Target, the Micrococcales ribosomal protein S18 acetylase RimI: MTHPGMLLRRAVPADAERAGTVHFTSWVETFTGLASPEFWARASQERSIATWRRLLDDGLDATLAEVDGEVVGLAIVGEATARNGHEPVRERELSNLYVLAAHHGTGIGQALLDAVLPRAAPAQLWAARGNPRAVRFYERNGFAADGATDDGSSFGGIEAVRLVR

Starting design, a 76-residue minibinder: MDDDDEIDEEEMIEIIEGIKNSDDWEEVPRNYRILMRIFFNSRNRDRVIELLKEYLDDDEYEEVIDILFYFNFILF

Predicted complex (target, then binder):
């Protein structure tokens, strides 16, 4: 189940560079061909790192996955919020789950999900419609579409569906 | 027609000032969480942007928009 040499841990402010790099790299790997030019005009490694530094300094609760001393994935659960006119249907929301593509299929995403939502805790999430690999992963984990959608007008032109467990 | 999605402008100004000027560790993260909630309701977005531009300088505005952008709740 778990990858040999994997460690899950809470992010600290010193992790800003590594976490921001993983976050931005995962966006490039996932949303090339899906996100708008406006998205890419603002997305950069430097901006991602600066944002992670600010939020970690402010106490962001993020979980990192390390393999052989390198950060390769991250997850964040937060309070669920309204989006695109849809009121939340769960208290908690999985707001970020990313694993570098080189580490897909190695159990890291599963370990991150189980760590931030233990015992299959109820939650909602918004998954990109153009990322069927992610949608299938969440469906295997008991999430199901409830009919709420976002047409991508928010940021980046990325269409999304809400999945609920 | 009902305008019940209208933002309480006084509340928004307090949130923006709390982000901009506070030394309080708990107040700043709380204000960003509230701002994210308001911003991602599609009816509020343009007005939130207008208020941010009115009360923040360019560097402050870019930082706030980056936070909203990078922590959008669409899983990537």
């Amino acid at each position: 189940m778990t990858h040999p040499g994997m460690l899950l841990r809470r992010a600290v402010p010193a992790d800003a560079e590594r976490a921001g790099t993983v976050h931005f790299t995962s966006w490039v790997e996932t949303f090339t061909g899906l996100a708008s030019p406006e998205f890419w005009a603002r997305a950069s490694q430097e901006r991602s790192i600066a944002t992670w530094r600010r939020l970690l300094d402010d106490g962001l609760d993020a979980t990192l996955a390390e393999v052989d001393g390198e950060v390769v994935g991250l997850a964040i659960v937060g309070e669920a919020t309204a989006r695109n006119g849809h009121e939340p249907v769960r208290e908690r929301e999985l707001s970020n789950l990313y694993v570098l593509a080189a580490h897909h299929g190695t159990g890291i995403g599963q370990a991150l999900l189980d760590a931030v939502l233990p015992r299959a805790a109820p939650a909602q999430l918004w998954a990109a419609r153009g990322n069927p690999r992610a949608v299938r992963f969440y469906e295997r984990n008991g999430f199901a579409a409830d009919g709420a959608t976002d047409d991508g007008s928010s940021f980046g032109g990325i269409e999304a569906v809400r999945l609920v467990r | 027609m009902d305008d019940d999605d209208e933002i309480d402008e006084e509340e928004m100004i307090e949130i923006i000032e709390g982000i901009k000027n506070s030394d309080d560790w708990e107040e700043v993260p709380r204000n960003y969480r509230i701002l994210m909630r308001i911003f991602f309701n599609s009816r509020n977005r343009d007005r939130v942007i207008e208020l941010l531009k009115e009360y923040l300088d360019d560097d402050e505005y870019e930082e706030v928009i980056d936070i909203l952008f990078y922590f959008n709740f669409i899983l990537f």

The site on RimI included a basic patch (Arg42, Arg47, Arg54), a hydrophobic surface around Trp52 and Leu55, strands carrying Glu93 to Tyr98 and Leu125 to Ala128, and loops around Arg83 and Ser154. The binder laid its fourth helix against the first two regions and ran its tail, residues 72 to 76, along the strands, while its second and third helices met the loops. All structures and outcomes here were computed, with a model's judgment of the interface standing in for any experiment.

Each variant was built on the best design so far, the incumbent. Swaps always refer to binder residues.

Ile65→Val, in the fourth helix, left predicted binding about the same. Both side chains rested against the target's Arg42, so isoleucine's extra methyl group apparently added little. The starting design remained the incumbent.

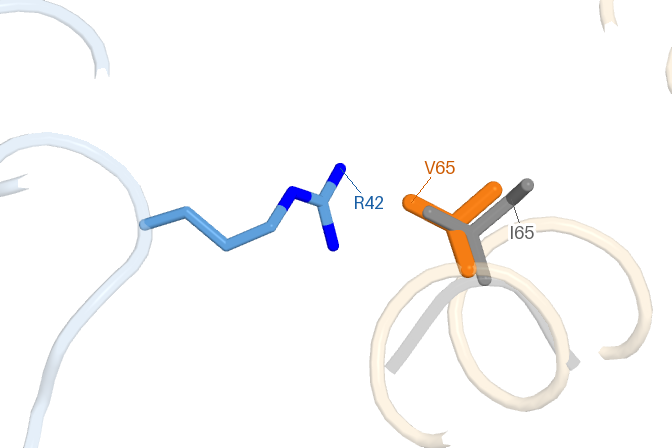
Ile65→Val beside target Arg42, with the old side chain in gray, the new one in orange and target residues in blue. These views use one predicted model apiece and draw its polar contacts as dashes; the text goes by what most predictions agree on, which may be fewer bonds.

Phe76→Leu, at the tip of the tail, made no real difference to the prediction and was not kept. The ring had touched the target's Phe31 and Tyr98, and leucine reached those along with Ser26, Trp27 and Thr30. An aliphatic group seemed to serve this patch as well as an aromatic one.

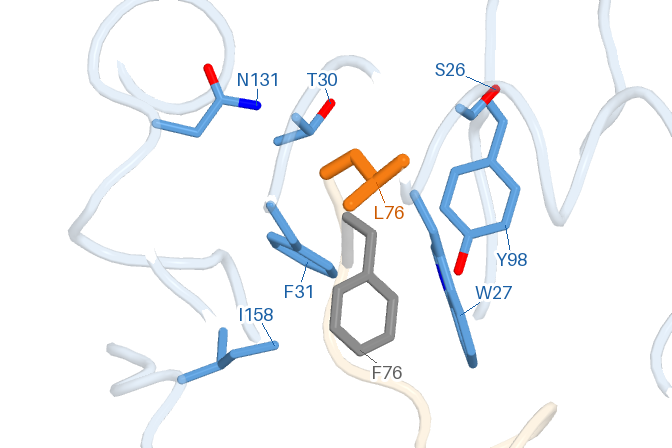
Phe76→Leu among target Ser26, Trp27, Thr30, Phe31 and Tyr98.

Asp66→Val, in the fourth helix, gave a poorer predicted binder and was dropped. The aspartate had formed salt bridges with the target's Arg42 and Arg47. The model could not place the variant reliably, so its contacts were unknown, but losing a negative charge beside those arginines was the likely cost. Valine's low helix propensity may have added to it.

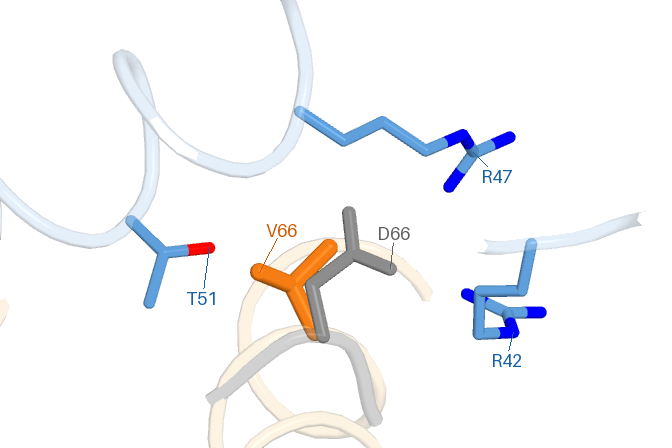
Asp66→Val laid onto the earlier design's pose, near target Arg42, Arg47 and Thr51.

With Phe76→Ala, the design was about as likely to bind as the incumbent, by the model. Alanine touched the target's Thr30 and Tyr98 but no longer Phe31, while binder Ile74 picked up target Ala128. Together with the leucine result, this suggested that a large side chain was dispensable here. Phe76 stayed, since nothing had been gained.

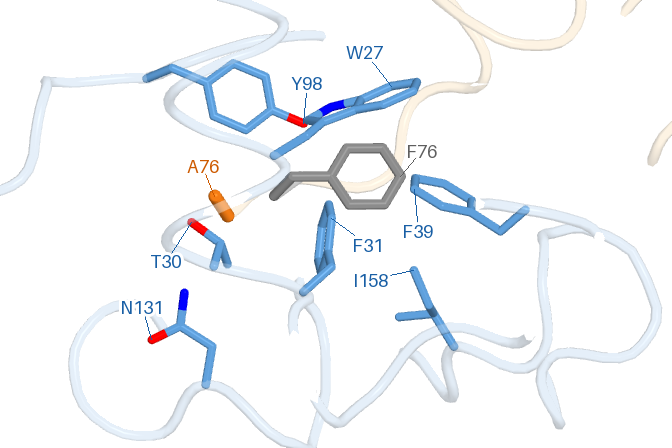
Phe76→Ala near target Trp27, Thr30, Phe31 and Tyr98.

Leu68→Trp and Phe69→Val came together in the fourth helix, and the variant was predicted to bind more weakly. Leu68 had made no consistent contact with RimI, whereas Phe69 had sat among the target's Trp27, Phe39, Arg42, Ala43 and Phe155. No trustworthy bound structure emerged. Lost packing, a β-branched residue in the helix or the tryptophan's bulk could each have been responsible, and neither swap was kept.

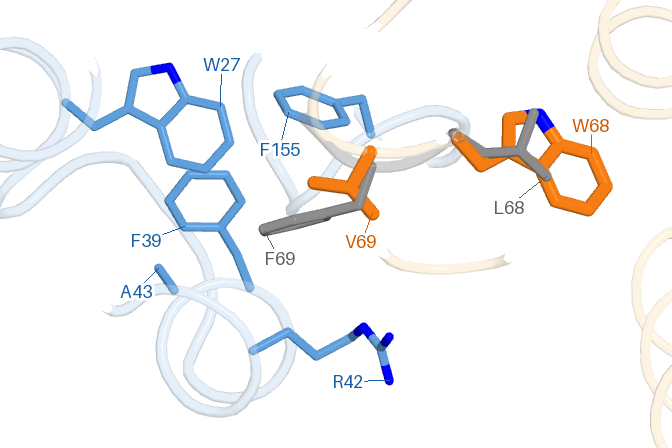
Leu68→Trp and Phe69→Val, with target Trp27, Phe39, Arg42, Ala43 and Phe155.

Phe73→Pro, early in the tail, produced a better predicted binder and became the incumbent. Phenylalanine had lain against the target's Glu93 and Ser95, and proline lay against Arg83 and Ser95. Elsewhere, binder Tyr32 gained a hydrogen bond to target Arg54, and binder Asn41 gained one to the backbone of target Asn84. These polar surroundings probably offered a phenyl ring little, and proline's restricted backbone may have helped hold the tail in its bound shape.

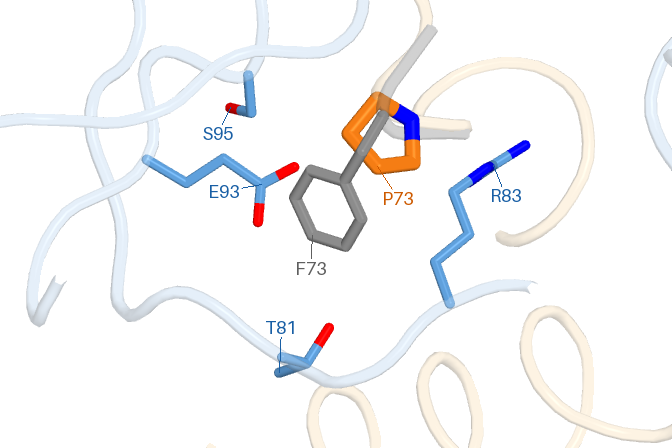
Phe73→Pro beside target Thr81, Arg83, Glu93 and Ser95.

Further along the tail, Leu75→Val was predicted to tighten binding and was carried forward. Valine kept leucine's contacts with the target's Leu94, Ser95, Asn96, Leu125 and Tyr138, and added Ala127. The main-chain hydrogen bonds to target Trp126 and Ala128 also survived. Valine favors an extended backbone, which plausibly suited this strand-like pairing.

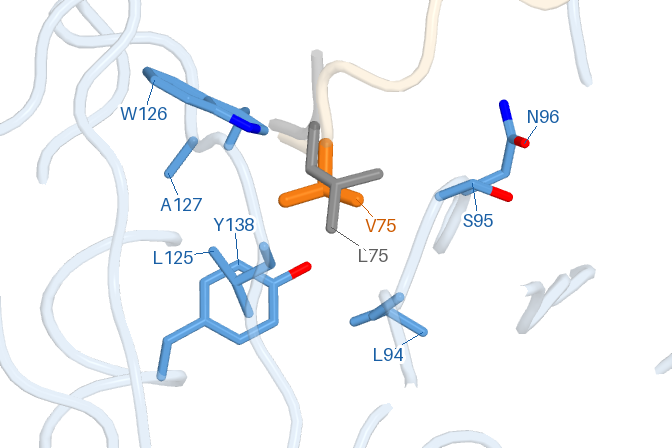
Leu75→Val among target Leu94, Asn96, Leu125, Trp126, Ala127 and Tyr138.

Val28→Arg in the second helix, paired with Phe69→Gln in the fourth, made the design more likely to bind, by the model. Val28 had only grazed the target's Arg54 and Asp58. Arginine formed a salt bridge with Asp58, although it also brought a like charge near Arg54, which lost its hydrogen bond to binder Tyr32. Gln69 covered less of RimI than the ring had, but still touched target Trp27 and Phe39 and hydrogen-bonded to the latter's backbone. Either new polar interaction could have explained the gain, and both swaps joined the incumbent.

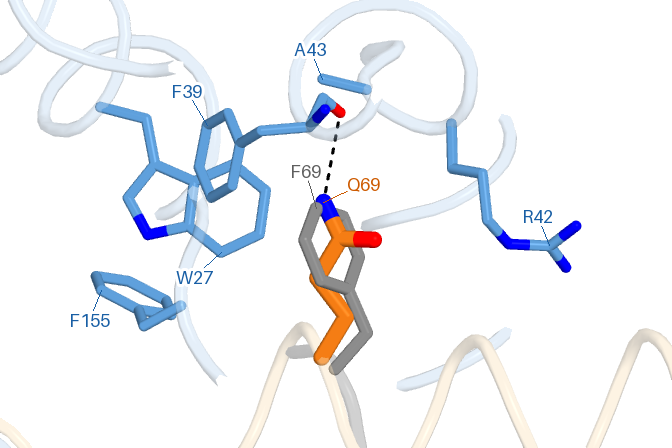
Phe69→Gln near target Trp27, Phe39, Arg42, Ala43 and Phe155.

Arg37→Lys in the second helix and Phe71→Trp in the fourth yielded a far poorer predicted binder, so both were discarded. Arg37 had leaned on target Thr81, while lysine merely brushed Ala82. Phe71 had nestled among the target's Thr51, Trp52, Leu55, Leu60 and Ile76, of which tryptophan retained only Leu60 and Ile76. The indole may have been too big to seat properly, though its effect could not be separated from the lysine's.

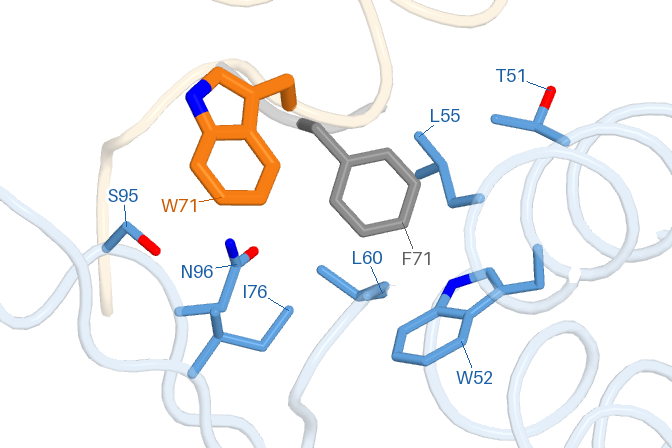
Phe71→Trp among target Thr51, Trp52, Leu55, Leu60 and Ile76.

The variant combining Arg45→Trp in the third helix with Phe76→Tyr was predicted to bind much more weakly, and the incumbent stood. Tryptophan lay against the target's Ser154 and Phe155 but gave up arginine's hydrogen bond to Ser153. Tyrosine left the target's Ser26, Trp27 and Phe31, which Phe76 touched in this incumbent, and reached His104, while its backbone bonded to target Leu97 and Tyr138. The damage could have come from the lost hydrogen bond, the shifted tail tip or both.

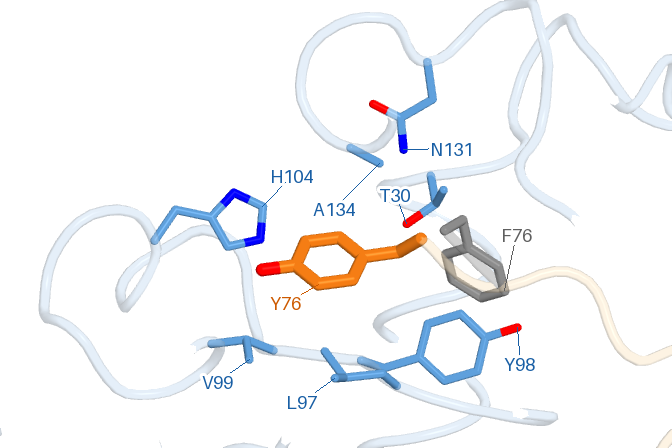
Phe76→Tyr near target Thr30, Leu97, Tyr98 and His104.

Phe76→Gly left the design less likely to bind, by the model, and was rejected. Glycine made backbone hydrogen bonds to the target's Leu97 and Tyr138, but the packing against Ser26, Trp27, Thr30, Phe31 and Tyr98 vanished. Alanine had been tolerated, albeit in an earlier design, so the trouble was perhaps glycine's flexibility or its lack of any side chain.

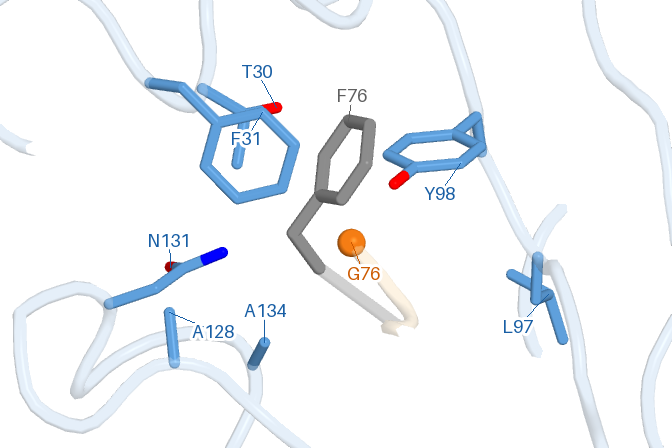
Phe76→Gly near target Thr30, Phe31, Leu97 and Tyr98.

Asn72→Lys, where the fourth helix gave way to the tail, made a much poorer predicted binder. Asparagine had hydrogen-bonded to the target's Arg83 and Ser154 and touched Phe155, linking both loops. Lysine kept only a packing contact with Arg83, and binder Asn41 lost its hold on target Arg83 and Asn84. A long, positive side chain probably could not replace the compact amide, especially next to an arginine. Asn72 was retained.

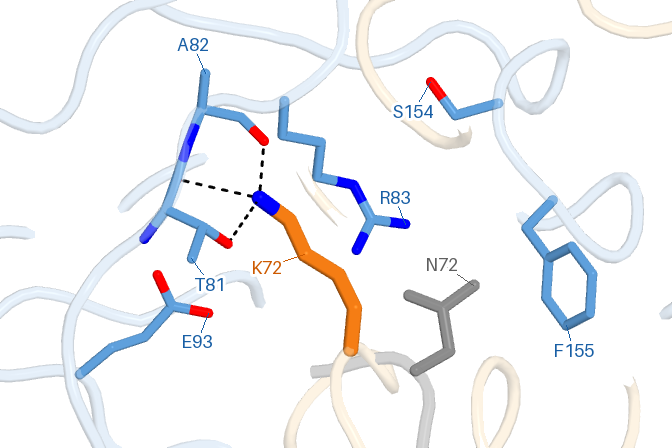
Asn72→Lys among target Arg83, Glu93, Ser154 and Phe155.

Phe71→Gln weakened predicted binding and was set aside. Of the target pocket that the ring had occupied, glutamine touched only Leu55, and binder Ile67 also lost contact with target Thr51 and Leu55. A polar amide seemed a poor match for this largely hydrophobic surface. Like tryptophan, it engaged less of the pocket than phenylalanine did.

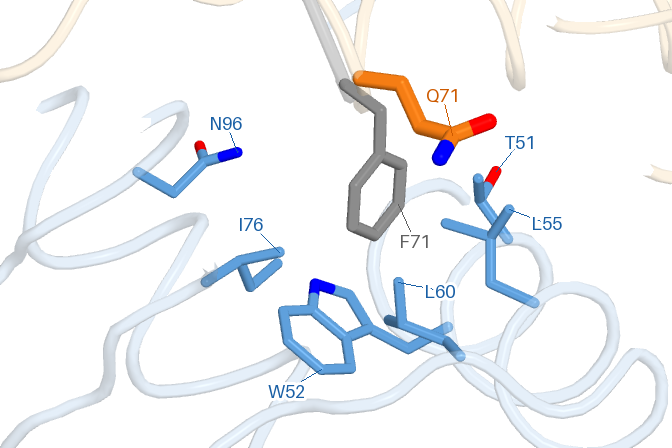
Phe71→Gln among target Thr51, Trp52, Leu55, Leu60 and Ile76.

With Phe40→Leu in the second helix, the design was predicted to bind more tightly and took over as incumbent. Leucine preserved the contact with target Arg83 and the main-chain hydrogen bond to Asn84, but no longer reached Ser154. The tail adjusted too, shedding some packing while binder Ile74 gained a main-chain hydrogen bond with target Ser95. The local contacts did not explain the improvement, which may have come from that adjustment.

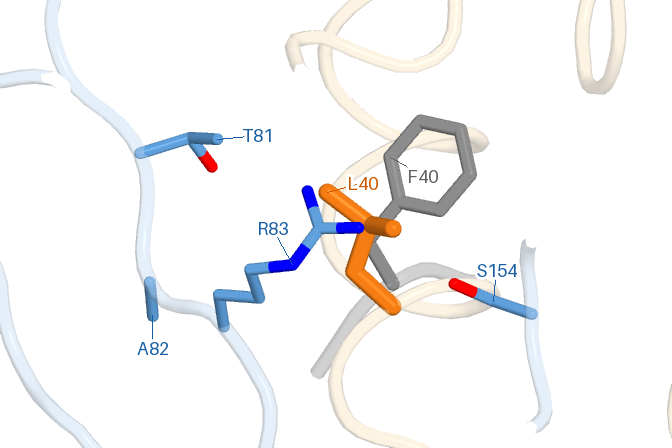
Phe40→Leu beside target Thr81, Ala82, Arg83 and Ser154.

Pro29→Leu, also in the second helix, gave neither a better nor a poorer predicted binder and was not adopted. Proline had skimmed target Asp58, and leucine made only glancing contact with Leu55, Asp58, Gly59 and Leu60. Binder Trp25 and Tyr32 gained contacts, but Ile74 lost its bond to target Ser95, so the changes may have canceled out.

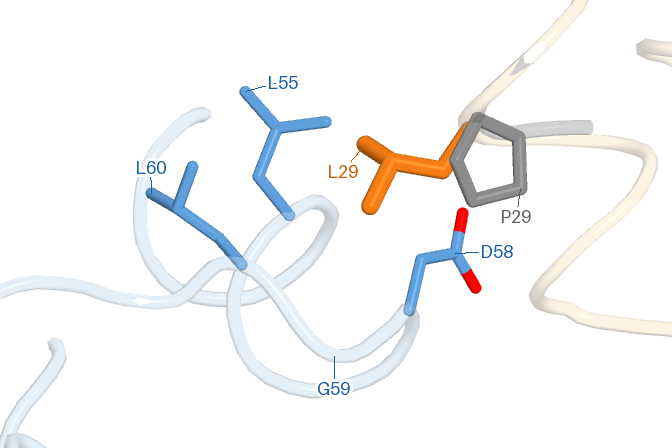
Pro29→Leu near target Leu55, Asp58, Gly59 and Leu60.

The best design overall carried Val28→Arg, Phe40→Leu, Phe69→Gln, Phe73→Pro and Leu75→Val. It was a far better predicted binder than the start, with a confidently modelled interface.

Final sequence: MDDDDEIDEEEMIEIIEGIKNSDDWEERPRNYRILMRIFLNSRNRDRVIELLKEYLDDDEYEEVIDILQYFNPIVF

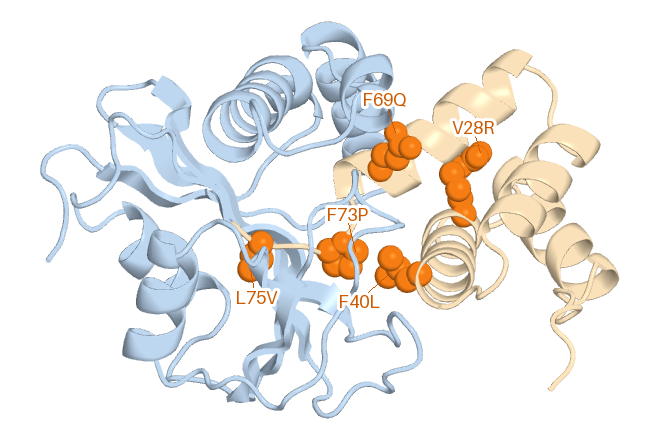
The whole final complex, with the target in pale blue, the binder in pale orange and the side chains that differ from the start as orange spheres.

Taken together, the predictions favored a fourth helix that met RimI with both acidic and aromatic side chains. Binder Glu62 and Asp66 paired with target Arg42 and Arg47, and binder Glu63 with target Arg54, although only Asp66 was tested. Binder Phe71 suited the target pocket around Trp52 and Leu55, while Tyr70, never varied, lay against target His23 and Trp27.

In the binder's tail, the model preferred a hydrogen-bonding asparagine at 72, proline at 73 and valine at 75, with the backbone paired to the target's strands. Position 76 accepted phenylalanine, leucine or alanine. Elsewhere, leucine was favored at 40, and Arg28 and Gln69 were supported only as a pair.

The predictions argued against valine at 66, glutamine at 71, lysine at 72 and glycine at 76. They also disfavored every variant that introduced tryptophan, at 45, 68 or 71, though each carried a second swap that may have been responsible.